Student: The target is a DUF192 domain-containing protein from Alcaligenaceae: MPLKPVHGQSSSASLVKLETTEISIDNKTIKVELASTPEERATGLMHRKYLAADEGMLFSFETVSRPCFWMKNTLIPLSIAFIDEQGVIINISEMQPESLEAHCPELPVRYALEMNEKWFLYHNIAPGAVIEQLPSPPLQNPAGP

The starting design is a 63-residue minibinder: GLSFGEGKNAFVLTFDEDNMPEQIRQMIRQLAESADEDDEDAKEEIEFLQRVLAFFLRRRRRQ

Folding the sequences together gives this model.
């Protein structure tokens, strides 16, 4: 009877399938994956080789904070917009693949939106623009047990 | 608090704004002290935290 290695932890293969939703910027509707837990946010768009032209990932946070991003293990260039509780874009950064550069909001935010390289510039979207139909952010203290 | 880990895409900084630079410096020190000398992930995390620190120090001076 061969011995199997036992890791001693339950299989927490955090293969969490991300929900998707639609948000609106300047009357343009885009489809986004939602990253709303620490595990989902930590993974982000890493290892992706492709992101559809008008699709992205929306990060939502339990509190208003200043999340800083890097591009380690991210294989495609991305643009990030930092968004406050009212849906207003605070600042936008262009991020290069595999870079350890820090990309941080200039003011506290509740969301961050990653799109393909230069997406905001190409669509003439600048700080001050308002994103509509944002999903409610995750609870700081979820109900349970 | 910050969470560190393999494959991390983002740090969430939930510090008191008044003490943020000091807290970041303390985290860098702790990583440097506890990491093995060939821990490449820790070195990259330290580099990233140094860049985060520089970002917030420049912003404070220019506001």
């Amino acid at each position: 009877m061969p011995l199997k290695p036992v890791h001693g932890q339950s299989s927490s293969a955090s293969l969490v399938k991300l929900e998707t939703t639609e948000i609106s910027i300047d009357n343009k509707t885009i489809k986004v994956e939602l990253a709303s837990t620490p595990e989902e946010r930590a993974t982000g768009l890493m290892h992706r080789k492709y992101l559809a032209a008008d699709e992205g990932m929306l990060f939502s946070f339990e509190t208003v904070s200043r999340p800083c991003f890097w591009m380690k293990n991210t294989l495609i260039p991305l643009s990030i917009a930092f968004i406050d509780e009212q849906g207003v874009i605070i600042n936008i950064s262009e991020m290069q693949p595999e870079s350890l550069e820090a990309h941080c909001p200039e003011l506290p935010v509740r969301y961050a939106l990653e799109m393909n390289e230069k997406w905001f510039l190409y669509h003439n979207i600048a700080p001050g623009a308002v994103i509509e139909q944002l999903p409610s952010p995750p609870l700081q203290n979820p109900a349970g047990p | 608090g910050l969470s560190f880990g393999e494959g991390k895409n983002a740090f969430v900084l939930t510090f008191d704004e008044d003490n943020m630079p000091e807290q970041i410096r303390q985290m860098i020190r702790q990583l440097a002290e506890s990491a093995d000398e060939d821990d490449e992930d820790a070195k990259e995390e330290i580099e990233f935290l140094q860049r985060v620190l520089a970002f917030f120090l420049r912003r404070r001076r220019r506001q």

Where do they meet?

Tutor: The binder's first strand and the loop before it run along target residues R66 to W70. Its second helix covers target C68, W70, K72 and the loop from L100 to E106. All structures and binding effects here are computed, and none is measured.

Student: The first step is F11V/F48Y, in that early loop and the second helix. What happens?

Tutor: Predicted affinity falls sharply. F11 had a backbone hydrogen bond to target C68, and F48 lay against target C68, F69, W70 and A102. The variant has no reliable pose, so neither change can be singled out.

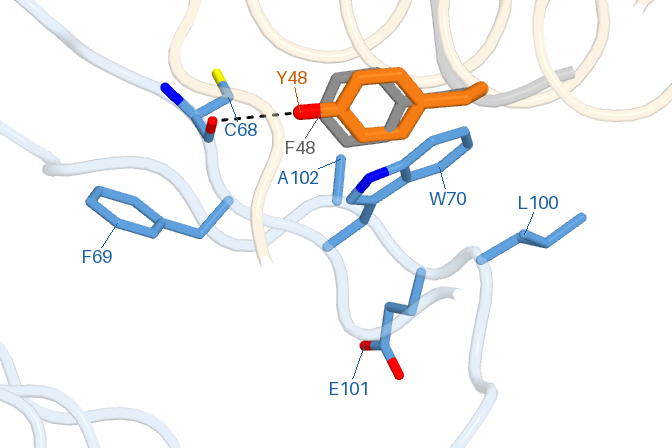
F48Y beside target C68, F69 and W70, with the old side chain gray, the new one orange and target residues blue. Only one of the repeated predictions is pictured each time, with dashes for its possible hydrogen bonds; some don't hold up in repeat predictions, and the text doesn't count them.

Student: And F48L/F56E, both in the second helix?

Tutor: The predicted effect is strongly negative, again without a dependable pose. F56 covered target R66, C68 and C104. Shrinking one aromatic residue and charging another plausibly undermines a hydrophobic patch.

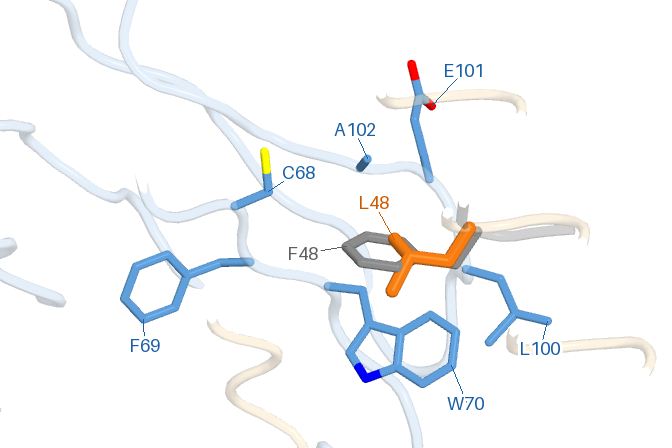
F48L near target C68, F69, W70 and A102.

Student: What about G7A/V12N/F56Y/R59Q, spanning loop, strand and helix?

Tutor: Predicted affinity holds steady. A7 is peripheral, N12 adds a hydrogen bond to target S65, and Y56 preserves phenylalanine's contacts. Q59 hydrogen-bonds to target R66 but gives up the salt bridge to target E106. Gains and losses may cancel, and the start remains the running best.

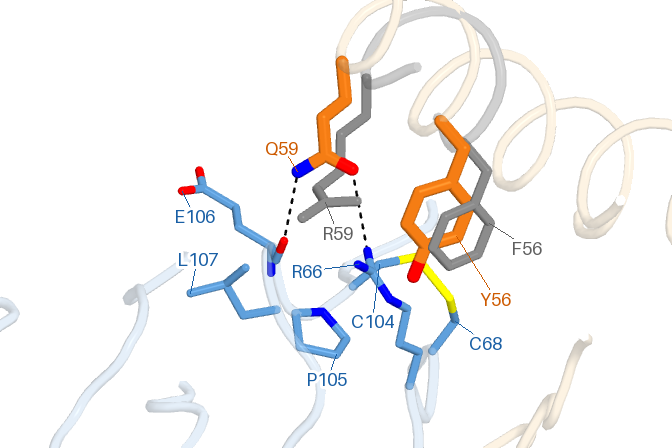
F56Y and R59Q near target R66, C68, C104 and E106.

Student: How does E44D/R51S do in the second helix?

Tutor: Predicted affinity rises, making this the running best. D44 retains the salt bridge to target K72 and adds packing against target W70. S51 trades a salt bridge with target E101 for a hydrogen bond to target A102's backbone. Binder V52 also reaches target A102 and C104, so shorter side chains may let the helix sit more snugly.

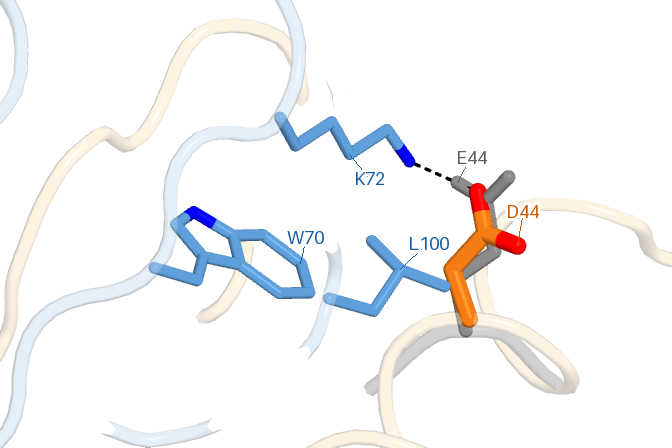
E44D beside target W70, K72 and L100.

Student: What does E17P do, in the loop after the strand?

Tutor: The predicted effect is neutral, and it is not kept. In this design neither residue makes lasting contact with the target.

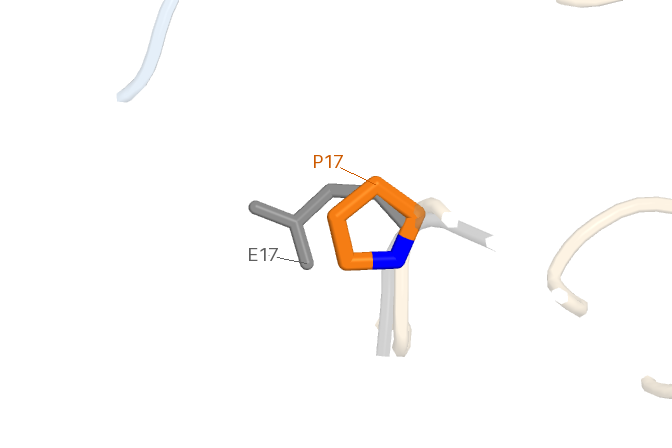
E17P, with no target residue close enough to be drawn.

Student: Next is D44L/F55L, in the second helix.

Tutor: It is far inferior by the score. L44 cannot form the salt bridge to target K72 and loses target W70. L55 still touches target C104, but no longer P105 or E106. The helix seems to loosen at both places.

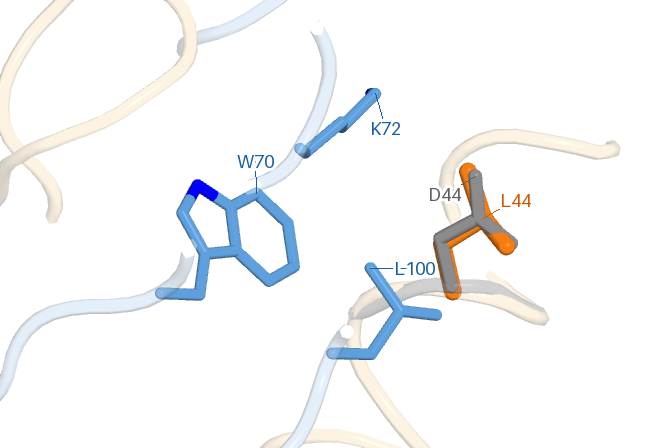
D44L beside target W70, K72 and L100.

Student: What if F55L comes with a loop change, as A10L/F55L?

Tutor: Predicted affinity is about level, so the running best stands. L55 sheds the same contacts, while L10 extends from target F69 to target R41 and F59. Either that compensates, or D44L caused most of the previous drop.

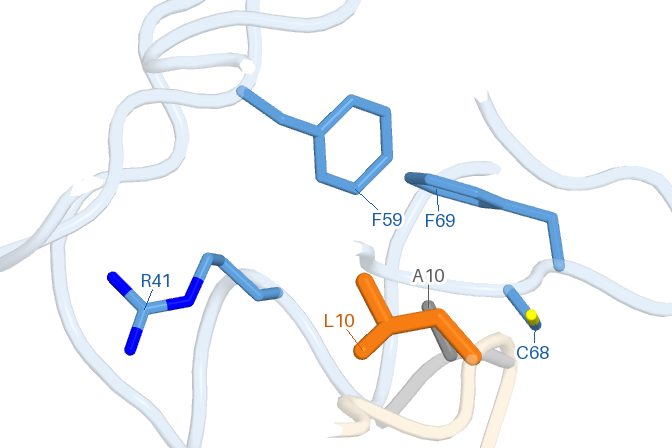
A10L near target R41, F59 and F69.

Student: And R59L alone, late in the second helix?

Tutor: It is expected to help and becomes the running best. R59 bonded with target E106 but sat near the positive target R66. Leucine still leans on E106, and binder R62 takes over the salt bridge. Relief of charge repulsion is a likely reason.

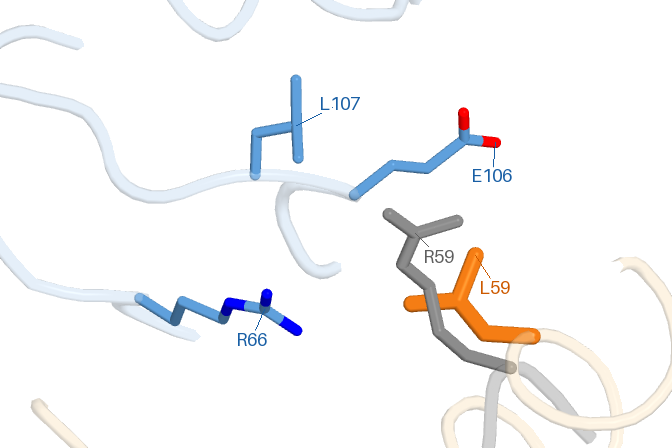
R59L near target R66 and E106.

Student: How about L13M/R62H, in the strand and at the helix's end?

Tutor: It ties by the score and is set aside. M13 loses the backbone hydrogen bond to target R66, and H62 loses the bridge to target E106, while binder V12 gains target P67. Neither lost bond appears essential here.

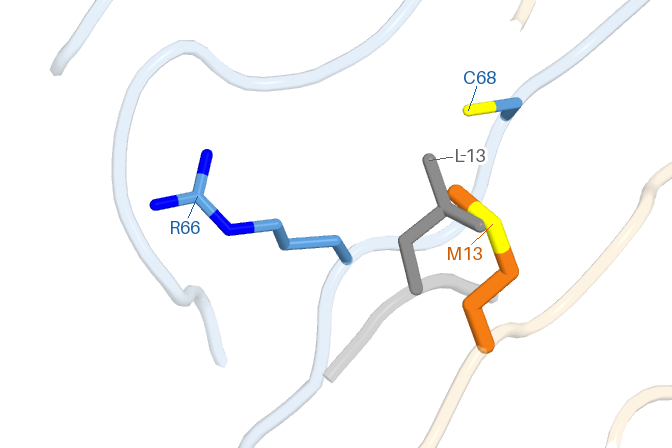
L13M beside target R66 and C68.

Student: What follows from E6I/F11L/F48I/F55I?

Tutor: Predicted affinity falls. In the loop, position 6 stays clear of the target and L11 preserves its contacts. In the helix, I48 loses target C68, F69 and A102, and I55 loses target P105 and E106. Isoleucine probably covers these surfaces less well than a ring does.

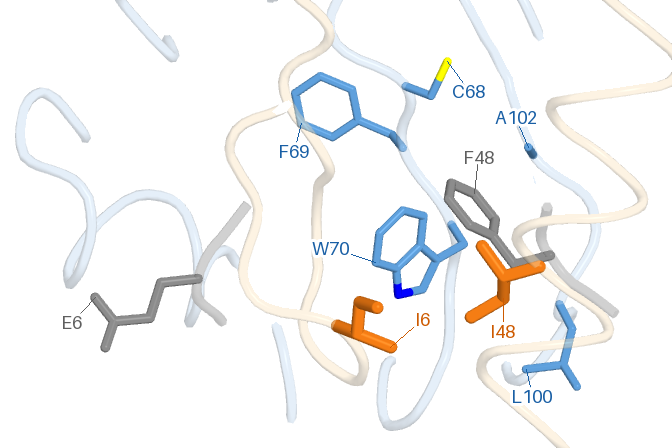
F48I and E6I, with target C68, F69, W70 and A102.

Student: And V52L, midway along that helix?

Tutor: It is expected to hurt. L52 keeps target C68 and A102 but loses C104. Binder F48 also loses target F69, and binder F55 loses target P105, suggesting that the extra bulk displaces its neighbours.

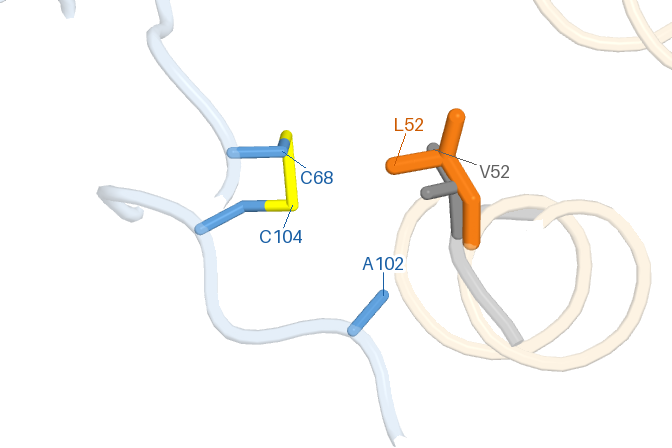
V52L beside target C68, A102 and C104.

Student: What about E6K/S51L/F55L/L59D?

Tutor: Predicted affinity falls steeply. K6 stays out of contact. L51 forfeits serine's hydrogen bond to target A102, L55 retreats to A102, and D59 leaves target E106, whose negative charge may repel it. The helix's hold on this target loop seems broadly weakened.

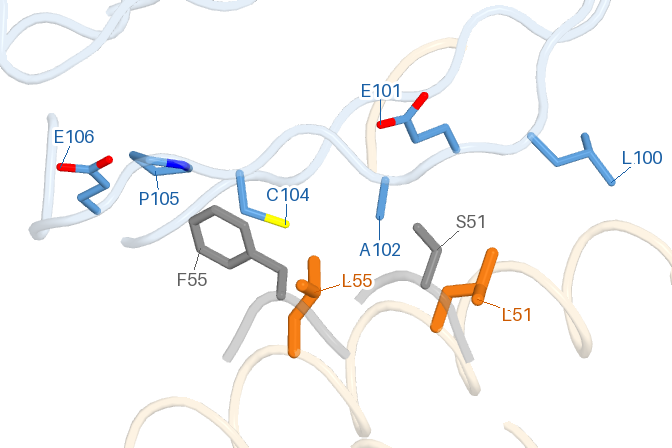
S51L and F55L along target L100 to E106.

Student: Then F15I/E47R/F48M/F56I, in the strand and helix?

Tutor: The predicted effect is negative. R47 rests on target L100 as glutamate did. But I15 leaves target R66, M48 loses target C68 and F69, and I56 makes no lasting contact. The missing rings are the likely cause.

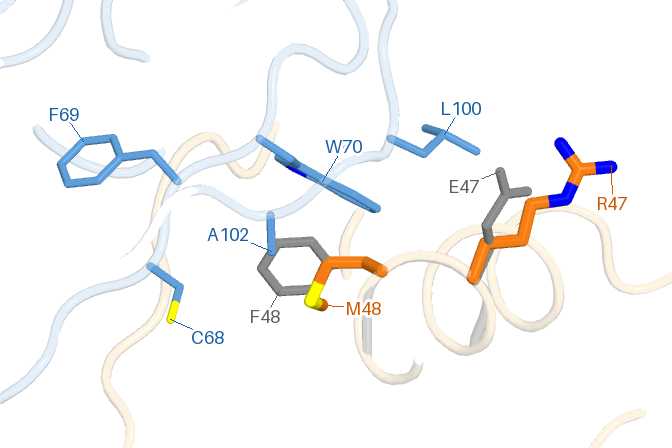
F48M and E47R near target C68, F69, W70 and L100.

Student: What happens with F11K/M20P, in the early loop and first helix?

Tutor: The pair is superior by the score and becomes the running best. The pose shifts, and position 11 exchanges its backbone pairing with target C68 for target A42 and W70. Lysine's hydrocarbon stem lies against target A42, M46, F59 and F69, while its amine bonds to target T74 and forms a salt bridge with target E114. Position 20 has no stable contact before or after, so K11 is the likelier contributor, though it is not isolated.

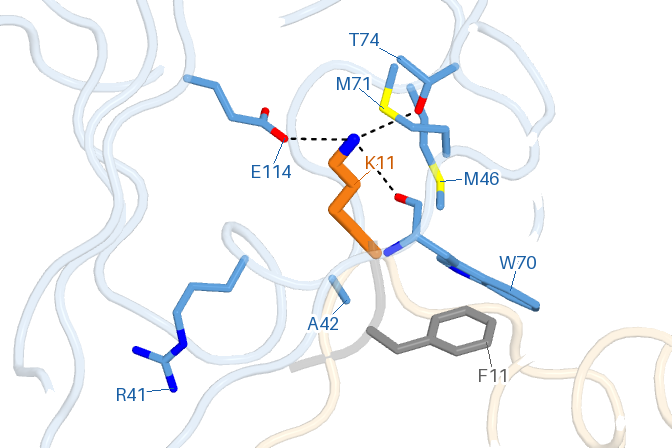
F11K near target A42, M46, T74 and E114, with the old binder laid onto the new pose.

Student: And A10G/K11Q in that loop?

Tutor: This is inferior by the score. G10 loses its packing on target A42. Q11 keeps the backbone bonds and hydrogen-bonds to target E114, but loses the salt bridge and its contacts with target M46, F59 and T74. That suggests charge and reach matter, although glycine's flexibility may contribute.

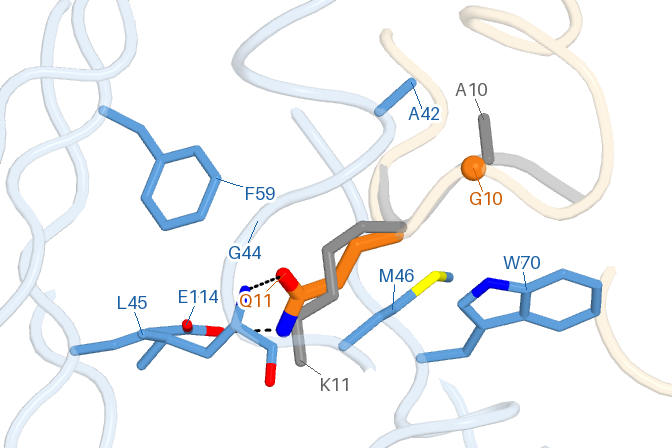
K11Q and A10G near target A42, M46, F59 and E114.

Student: What about L13V in the strand?

Tutor: Predicted affinity is essentially unchanged, and leucine stays. Since the shift, this position pairs with target C68 through its backbone, which valine can do equally well.

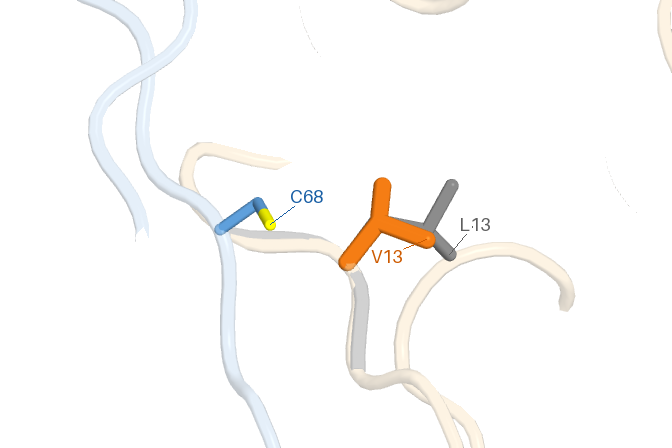
L13V beside target C68.

Student: How does T14I/E17P/E45L/V52A fare?

Tutor: Predicted affinity rises, and these changes join the running best. In the strand, I14 packs against target F61, which threonine only grazed. P17 keeps target P108 and adds packing on target S65 and a backbone hydrogen bond to target R66. In the helix, L45 only brushes target W70, as glutamate did, and A52 makes lighter contact than valine. The gain probably comes from around the strand, where the shifted pose gives proline contacts it lacked earlier.

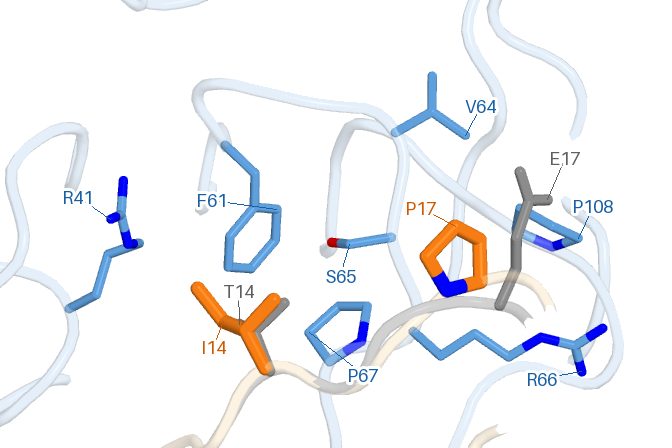
E17P and T14I near target F61, S65, R66 and P108.

Student: And A10W/D16W/P17Q/L59Y?

Tutor: They are expected to hurt badly. W10 trades packing on target A42 for W70, W16 finds no lasting partner, and Q17 loses target S65 and R66. Y59 gains a hydrogen bond to target E106, which seemingly cannot offset the disrupted loops.

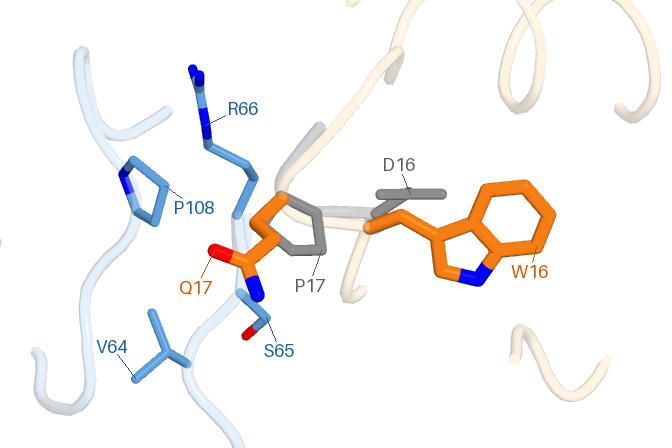
P17Q and D16W near target V64, S65, R66 and P108.

Student: Which design is best overall?

Tutor: The one carrying E44D/R51S, R59L, F11K/M20P and T14I/E17P/E45L/V52A. It is far superior to the start by the score, with a confidently predicted interface.

Its sequence is: GLSFGEGKNAKVLIFDPDNPPEQIRQMIRQLAESADEDDEDAKDLIEFLQSALAFFLRLRRRQ

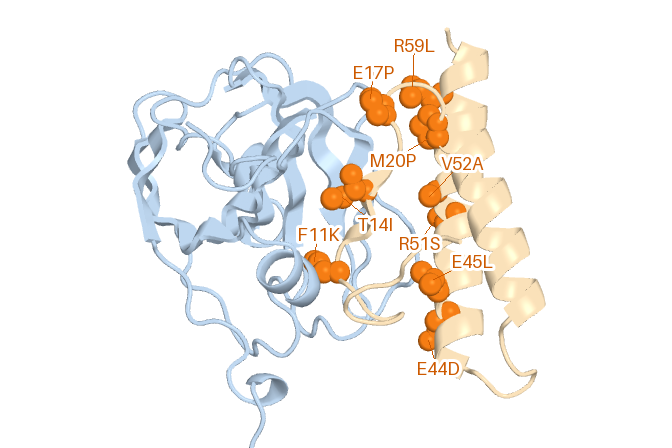
The final complex, with the target pale blue, the binder pale orange and side chains that differ from the start as orange spheres.

Student: So what does this target want from a binder?

Tutor: The predictions favor a strand whose backbone pairs with target R66 and C68, preceded by a lysine at binder position 11 that reaches target E114. They also favor hydrophobic residues at binder 12 and 14 against target F61, and proline at 17 in the shifted pose.

On the helix, they favor aromatic rings at binder 48, 55 and 56 over the target patch around C68, W70 and C104, with aspartate at 44 facing target K72. Binder 51 and 52 suit small residues, and 59 suits leucine, away from any charge clash with target R66 or E106.

They argue against bulk at 52, losing the charge at 11 or 44, and stripping out the aromatic rings, especially at 48. Most of these preferences are inferred from combined changes, so single-change evidence is clearest at 52 and 59.